Q: An aspartate sits on a helix of the target, one turn from an isoleucine and a leucine. What protein is this, and what faces it?

A: It is a DUF4363 family protein from Bacillota, possibly just one domain, and the binder is a nanobody. The structures and effects on binding are a prediction model's estimates, not measurements.

Q: Take these as the starting sequences, numbered straight along each chain rather than by an antibody scheme.

Target: MKKELIAGTLLILLLAASYYNVYWLDRFVGELEDEVILSRACMEAGQFTDAEASLRRAIDRWIAADGYTHIFIRHSEIDSATDAFYDLLSDVKARDTESAVGSTEKVMAHLQGLVGMERPTLGSIF

Nanobody: DVQLVESGGGLVQPGGSLRLSCAASESIYGIRMIAWYRQGPGEQRELVAVIIRRGYTWYADSVKGRFTISRDNAKNMVYLLMSNLRPEDTAVYYCNRDPGGPWGQGTQVTVSS

Backbone model:
Amino acid sequence: MKKELIAGTLLILLLAASYYNVYWLDRFVGELEDEVILSRACMEAGQFTDAEASLRRAIDRWIAADGYTHIFIRHSEIDSATDAFYDLLSDVKARDTESAVGSTEKVMAHLQGLVGMERPTLGSIF
Amino acid sequence: DVQLVESGGGLVQPGGSLRLSCAASESIYGIRMIAWYRQGPGEQRELVAVIIRRGYTWYADSVKGRFTISRDNAKNMVYLLMSNLRPEDTAVYYCNRDPGGPWGQGTQVTVSS
Repeated sequence: MKKELIAGTLLILLLAASYYNVYWLDRFVGELEDEVILSRACMEAGQFTDAEASLRRAIDRWIAADGYTHIFIRHSEIDSATDAFYDLLSDVKARDTESAVGSTEKVMAHLQGLVGMERPTLGSIF
Repeated sequence: DVQLVESGGGLVQPGGSLRLSCAASESIYGIRMIAWYRQGPGEQRELVAVIIRRGYTWYADSVKGRFTISRDNAKNMVYLLMSNLRPEDTAVYYCNRDPGGPWGQGTQVTVSS
């Protein structure tokens, strides 16, 4: 039995798991972004009930994934994204389209930052 | 900026079908959302259908089940297939990525006997 074969198999499994995590997170974040973008479009078209419904679907999915996201994402970043979601929900419920556009950009930035955490932060090397 | 140009409008009888086209001046691959809007005579512009980059679609209740939005990233085109058209669907139809503007000329759809 070769120890190198066992170690090589474990490395491959770790790489596969890491790849799956990046794939899952990207898909999950993309689905949230879709609902948030739809919510903004509905707000700007004056369709406030549809806007709230779309945003609440995004929030519900975010909260429902809490157990899985805590495995890969720092607690403080989860709290920040959650806060941004509820700030946006407040703007949507107030029917404040102008504020909602800005709050949407904040939510989108937090979501995109979550995907970026799976990559090295060594851009400053150059 | 990407420019979006609407086409394919015309006169159609009730119950008929029409396919609108939205041609982009640049690749639409990176555009998160493209939507169809319509504005009837003396009415405000309303959101009709949305397609998101990942293929998610949304439809206003007034057109759900009758209209289908689709996109072809290779051709830089977004389509709105309108079926079972009614006189109340008569409007100028616009495609856009940003409801704040700018808006194109639109394409007139008239449903009349």

The first variant makes the swaps M33V and V50K. The binder's Met33, in CDR1, touches target Ile37 and Ala41, and its Val50, in CDR2, touches Leu38. Is predicted binding diminished?

A: Yes, greatly, and no reliable pose emerges. A charge against that hydrophobic patch may be costly, though shortening Met33 could also matter.

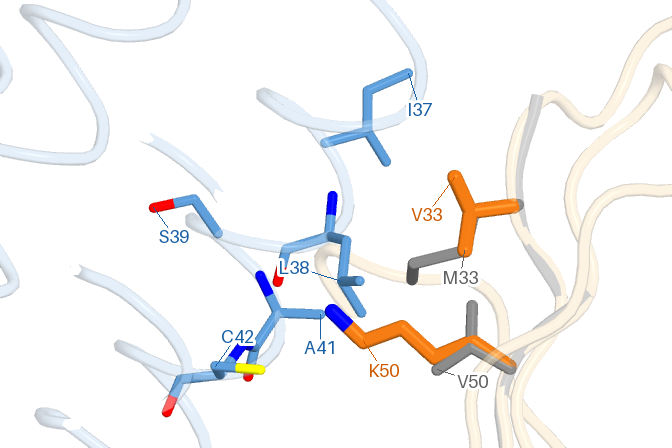
M33V and V50K laid onto the earlier pose near target Ile37, Leu38 and Ala41, with old side chains gray, new ones orange and target residues blue. These views use one predicted model apiece and draw its polar contacts as dashes; some don't hold up in repeat predictions, and the text doesn't count them.

Q: The binder's Ile52 rests against target Asp34. Would I52V be predicted to bind better or worse than the running best, still the starting design?

A: About the same, so it is not kept. Val52 still touches Asp34, and the binder's Arg54 now does too. The extra methyl seems dispensable.

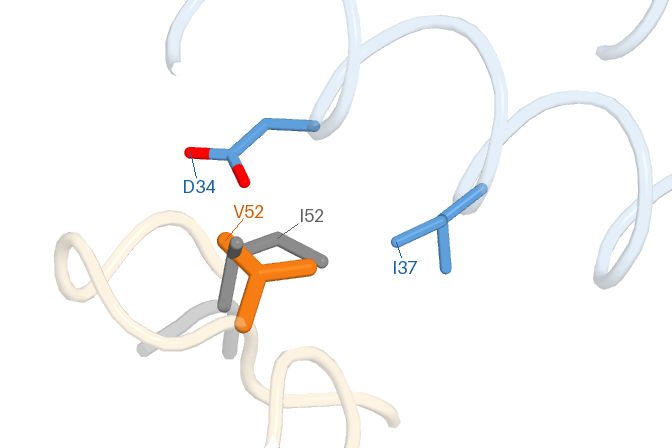
I52V beside target Asp34 and Ile37.

Q: How would I52K with R54Y change engagement? Besides Ile52's contact, this replaces CDR2's Arg54, which touches target Gly30 and forms a salt bridge with Asp26.

A: It sharply weakens predicted engagement, leaving no dependable pose. The blame cannot be divided between the swaps.

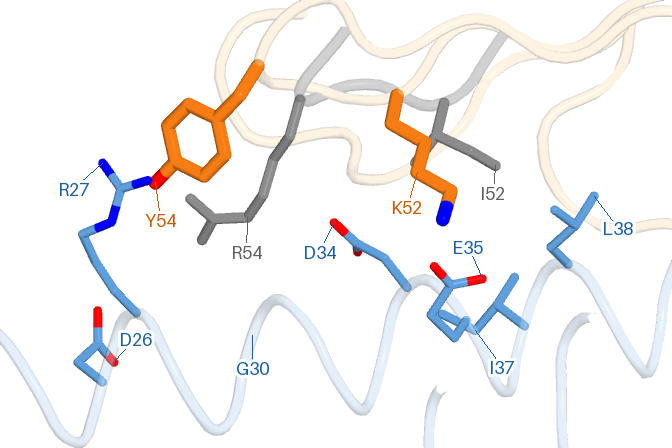
I52K and R54Y near target Asp26, Gly30 and Asp34.

Q: I52R comes with Y56R, replacing a CDR2 tyrosine that lies on target Leu38. Is modelled binding diminished?

A: No, it is about level, and the pair is dropped. Binder Arg52 gains a salt bridge to Glu35 and Arg32 one to Asp34, but Arg56 sits near the target's Arg61 and Arg54 leaves Gly30. Attraction and repulsion may cancel.

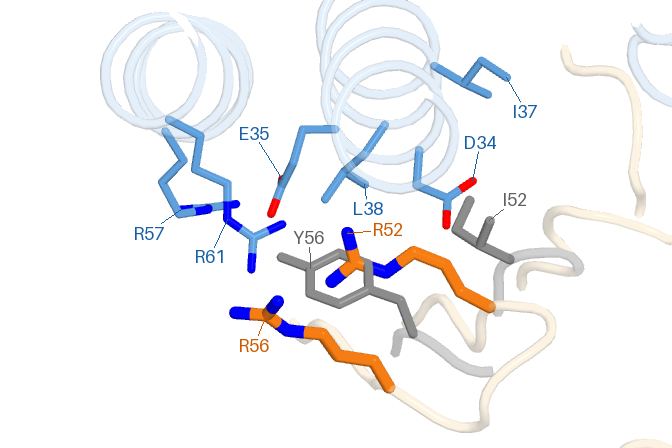
I52R and Y56R near target Asp34, Glu35 and Arg61.

Q: CDR1's Arg32 touches target Ile37 and Met108, and CDR2's Trp58 covers Leu38, Cys42 and Asp50. Would R32W with W58T fare better or worse?

A: Far worse in the prediction, with no trustworthy pose. Threonine probably cannot cover what the indole does, though the bulk at 32 may contribute.

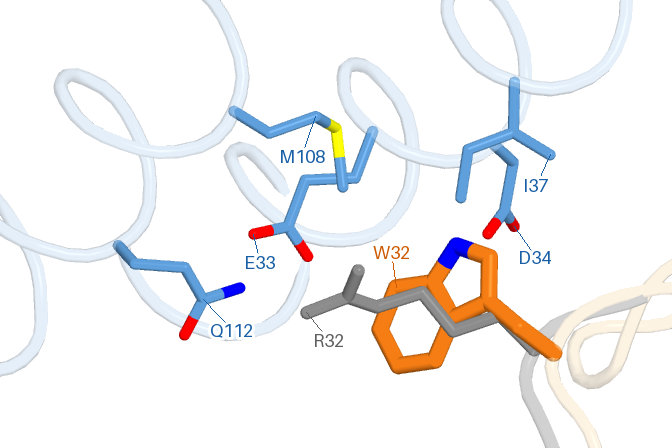
R32W near target Ile37 and Met108.

Q: How would I52A and Y56I, shrinking the residues on target Asp34 and Leu38, change engagement?

A: They strengthen predicted engagement, making a new running best. Ala52 still touches Asp34, and Ile56 meets Asp34 and Glu35. The binder's Arg54 gains a backbone hydrogen bond to Asp34 and Trp58 a hydrogen bond to Asp50, while framework Leu47 leaves Ala41. Together, the smaller side chains may let CDR2 settle closer.

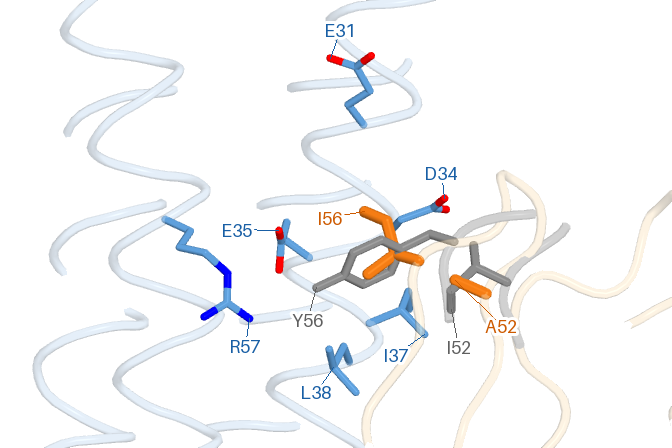
I52A and Y56I near target Asp34, Glu35 and Leu38.

Q: The binder's Arg32 now touches Met108, and Trp58 spans Leu38, Cys42, Gln47 and Asp50. Do R32L and W58Y diminish predicted binding?

A: Yes, and they are discarded. Leu32 only grazes Met108, and Tyr58 keeps just Leu38. The lost coverage and the lost hydrogen bond to Asp50 are plausible causes.

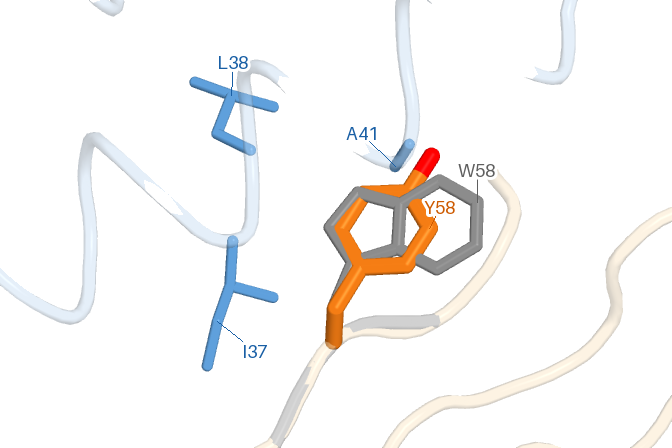
W58Y near target Ile37, Leu38 and Ala41, with the old binder laid onto the new pose.

Q: CDR3's Gly100 has no lasting contact with the target. Would G100N be expected to bind better or worse?

A: Neither, so glycine stays. Asn100 brushes target Glu44 and binder Arg54 picks up Glu31, apparently too little to matter.

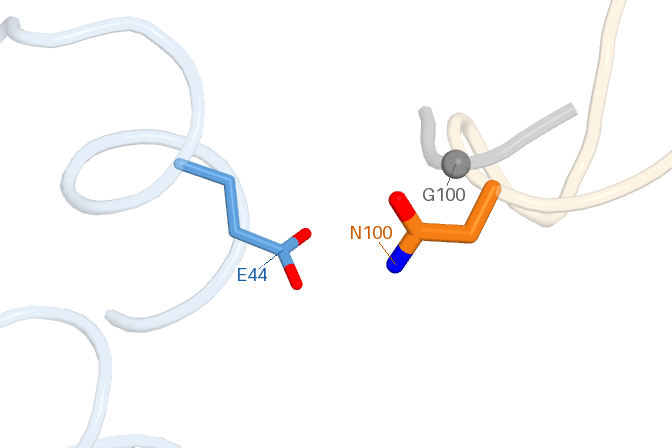
G100N beside target Glu44.

Q: How would W58Y alone change engagement, given the tryptophan's broad contact and its bond to target Asp50?

A: It weakens predicted engagement. Tyr58 touches the same residues and hydrogen-bonds to both Gln47 and Asp50, so the contacts do not explain the loss. Perhaps the larger indole fits this surface more fully.

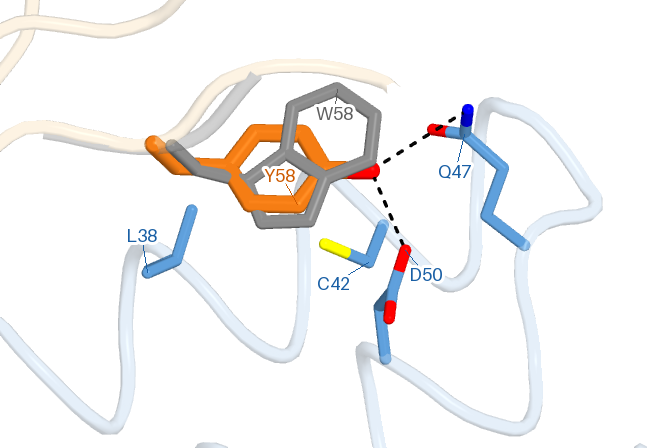
W58Y among target Leu38, Cys42, Gln47 and Asp50.

Q: R32Y and W58K replace those same residues, on target Met108 and the Leu38 patch. Is computed binding diminished?

A: Yes, severely, and no convincing pose is found. Lysine could pair with target Asp50 but offers no flat surface. That fits a need for tryptophan, although Tyr32's share is unknown.

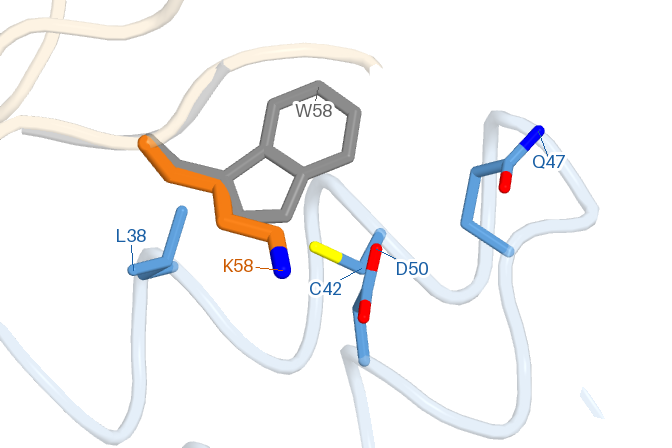
W58K laid onto the earlier pose near target Leu38, Cys42, Gln47 and Asp50.

Q: Binder Arg54 pairs with Asp26 and touches Gly30 and Asp34, while CDR3's Pro99 rests on Glu44. Would R54K with P99V do better or worse?

A: Worse than the running best, by prediction. Lys54 holds Asp34 but loses Asp26 and Gly30, and Val99 only skims Arg40 and Glu44. Either loss could be responsible.

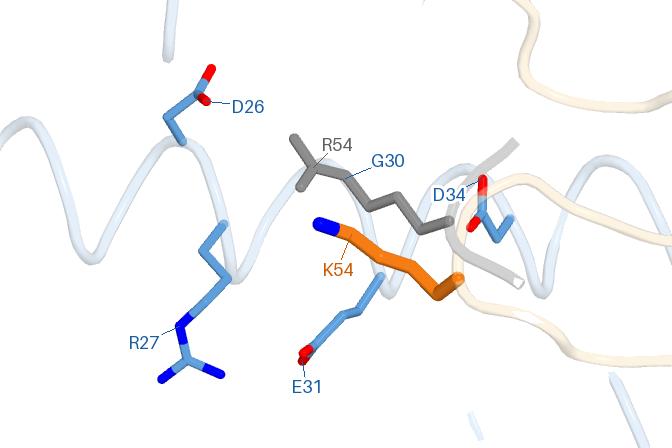
R54K near target Asp26, Gly30 and Asp34.

Q: How would R32Q and G55R change engagement? Arg32 touches target Met108, and CDR2's Gly55 grazes Asp34.

A: They leave predicted engagement about unchanged and are not adopted. Gln32 touches Ile37 and Met108, and Arg55 still only grazes Asp34. A charge at 32 seems optional in this pose.

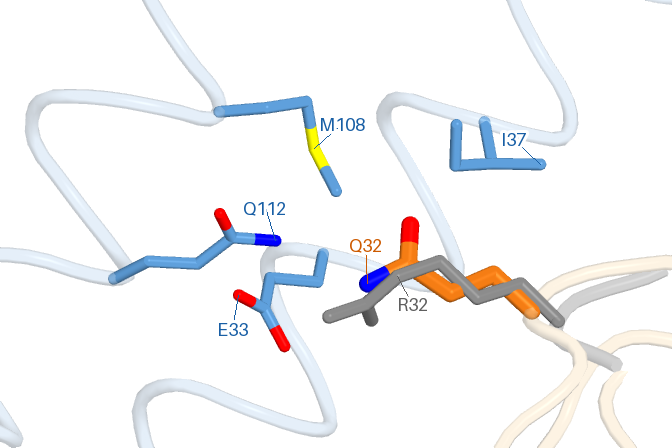
R32Q near target Ile37 and Met108.

Q: I34V alters a CDR1 residue with no regular target contact, and R54Y gives up the salt bridge to target Asp26. Is predicted binding diminished?

A: No, it is enhanced, and this becomes the running best. Tyr54 lies along Arg27, Gly30, Glu31 and Asp34, keeping the backbone hydrogen bond. Glycine leaves an open spot on a helix that may suit a ring. Binder Val34 stays off the target but could help indirectly. The earlier collapse with R54Y may therefore reflect Lys52 or the different surrounding residues.

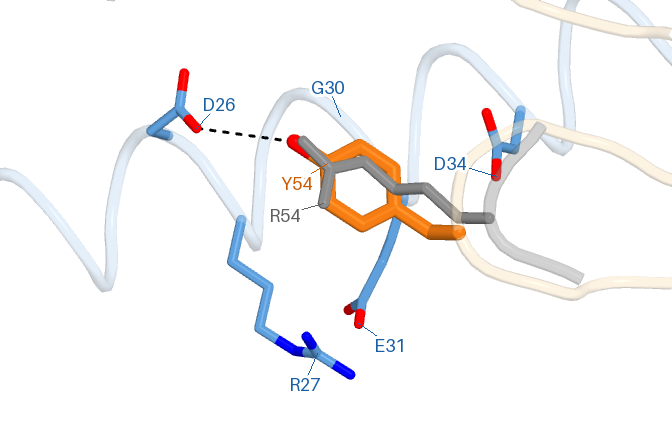
R54Y near target Arg27, Gly30, Glu31 and Asp34.

Q: CDR2's Arg53, like Tyr54, makes a backbone hydrogen bond to target Asp34. Would R53H with Y54K bind better or worse?

A: Far worse, in the model. Both bonds survive, but Lys54 misses Arg27 and the binder's Ile56 leaves Asp34. Losing the ring or the arginine may matter, yet such modest contact changes hardly explain the size of the drop.

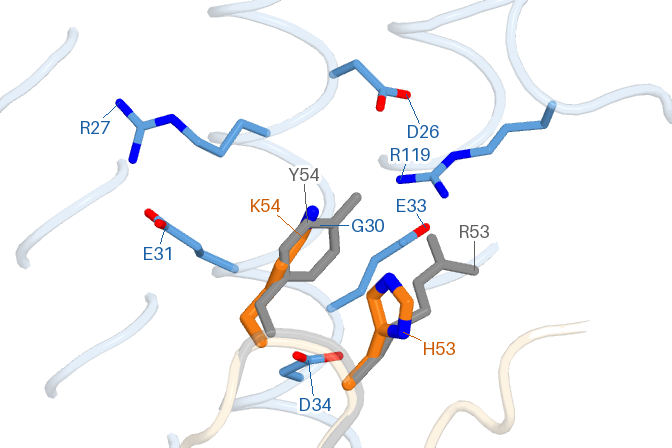
R53H and Y54K near target Arg27, Gly30 and Asp34.

Q: How would G100N, at that glycine clear of the target, change engagement on this background?

A: Predicted engagement is essentially unchanged. Asn100 again just brushes Glu44, apparently at the rim of the site, and is not kept.

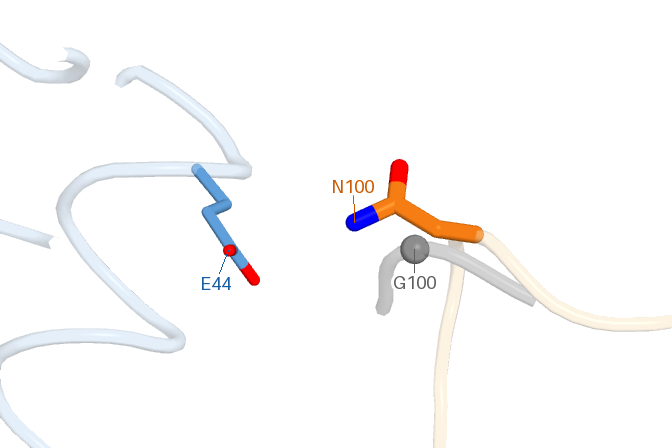
G100N next to target Glu44.

Q: Y54F removes the hydroxyl from the ring over target Gly30, and P99L replaces a proline now only grazing Glu44. Is modelled binding diminished?

A: No, it is much the same, and the running best stands. Phe54 keeps the tyrosine's contacts, suggesting the hydroxyl is dispensable. Leu99 reaches Arg40 and Ala41, and binder Leu47 regains Ala41, with no net benefit.

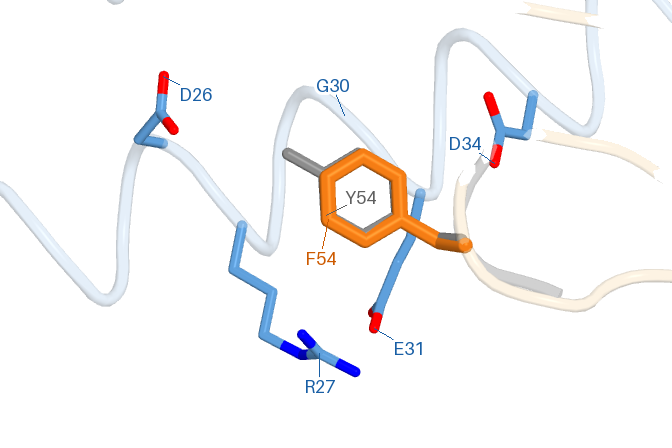
Y54F near target Arg27, Gly30, Glu31 and Asp34.

Q: Binder Ile56 lies against Asp34 and Glu35. Would I56T bind better or worse?

A: Better, by prediction, and it is carried forward. Thr56 hydrogen-bonds to Asp34 through side chain and backbone, and Gly55 adds a backbone bond. The pose shifts: binder Tyr54 leaves Arg27 and Glu31, while Arg32 pairs with Glu105 but nears the target's positive Arg40. A hydroxyl likely suits the carboxylate better than a hydrocarbon does.

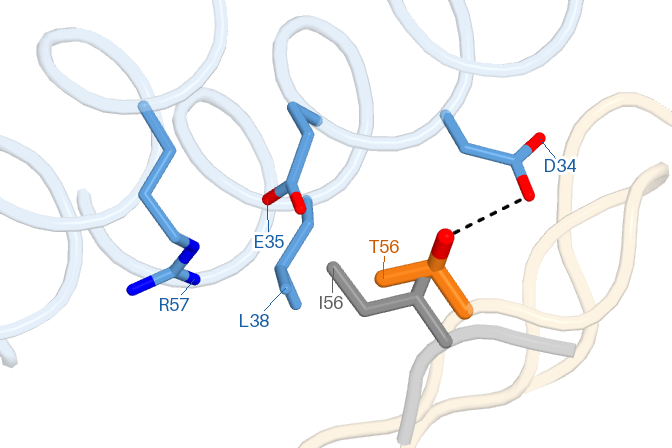
I56T near target Asp34, Glu35 and Leu38.

Q: How would R53E and Y54G change engagement? Both old residues bond to target Asp34 through the backbone, and Tyr54 covers Gly30.

A: They weaken predicted engagement and are dropped. Glu53 loses its bond and Gly54 keeps only that backbone link, although binder Arg32 moves clear of Arg40. An acid beside Asp34 and the missing ring could both hurt.

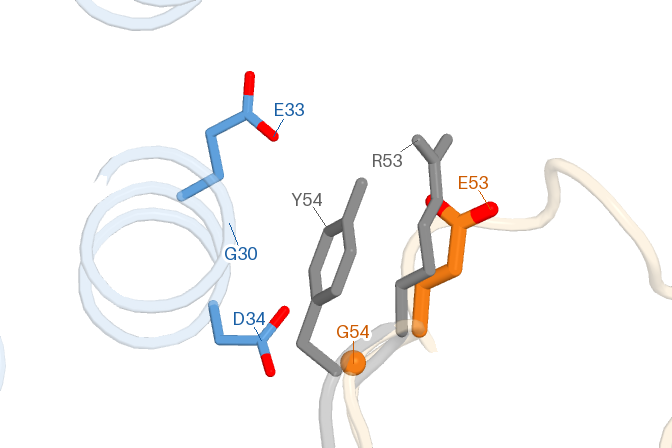
R53E and Y54G near target Gly30, Glu33 and Asp34.

Q: V50F enlarges the residue on target Leu38, and R53L replaces the arginine bonded to Asp34. Is predicted binding diminished?

A: No, it is about equal, so neither is kept. The pose shifts, with Phe50 reaching Ile37 as well as Leu38 and binder Leu47 meeting Ala41 and Cys42. Leu53 loses the bond, Met33 leaves Ala41, and Arg32 moves from Glu105 and Arg40 to pair with target Glu33. Gains and losses seem to balance.

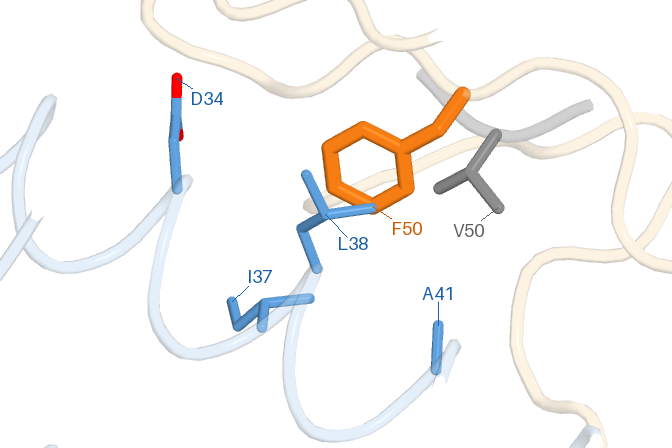
V50F near target Ile37, Leu38 and Ala41.

Q: Which design comes out best overall?

A: The one carrying I34V, I52A, R54Y and Y56T. It is predicted to bind far better than the start, with a confidently modelled interface.

Final nanobody: DVQLVESGGGLVQPGGSLRLSCAASESIYGIRMVAWYRQGPGEQRELVAVIARYGTTWYADSVKGRFTISRDNAKNMVYLLMSNLRPEDTAVYYCNRDPGGPWGQGTQVTVSS

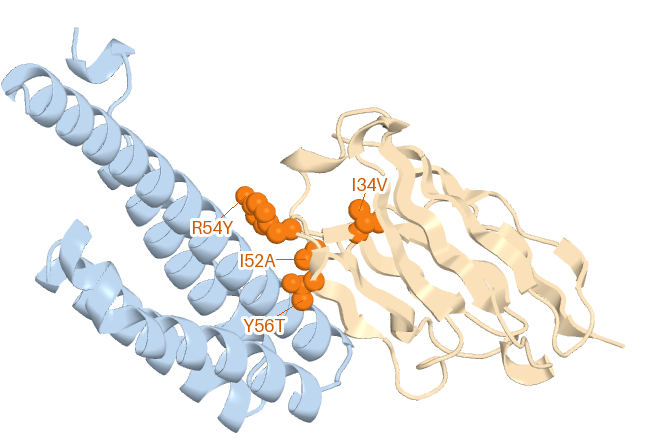
The final complex, with the target pale blue, the binder pale orange and side chains that differ from the start as orange spheres.

Q: What does this target want from a binder?

A: The predictions favor a CDR2 loop wrapped around target Asp34, with backbone hydrogen bonds from binder positions 53 to 56 and threonine's hydroxyl at 56. Alanine at 52 and an aromatic ring at 54, over target Gly30, suit that arrangement, though neither gain is isolated from its partner swap.

They also favor tryptophan at 58, covering target Leu38, Cys42 and Gln47 and bonding to Asp50, and hydrophobic residues at binder 33 and 50 against Ile37, Leu38 and Ala41. Binder position 32 accepts arginine or glutamine near Met108, and the CDR3 swaps show no benefit.

The clearest thing to avoid is replacing Trp58, even with tyrosine. Lysine at 50, 52 or 54, a ring at 32, and glutamate at 53 with glycine at 54 are also suspect, though each appears only in paired swaps. Although the site is acidic, the predictions favor close fit and hydrogen bonds over added positive charge.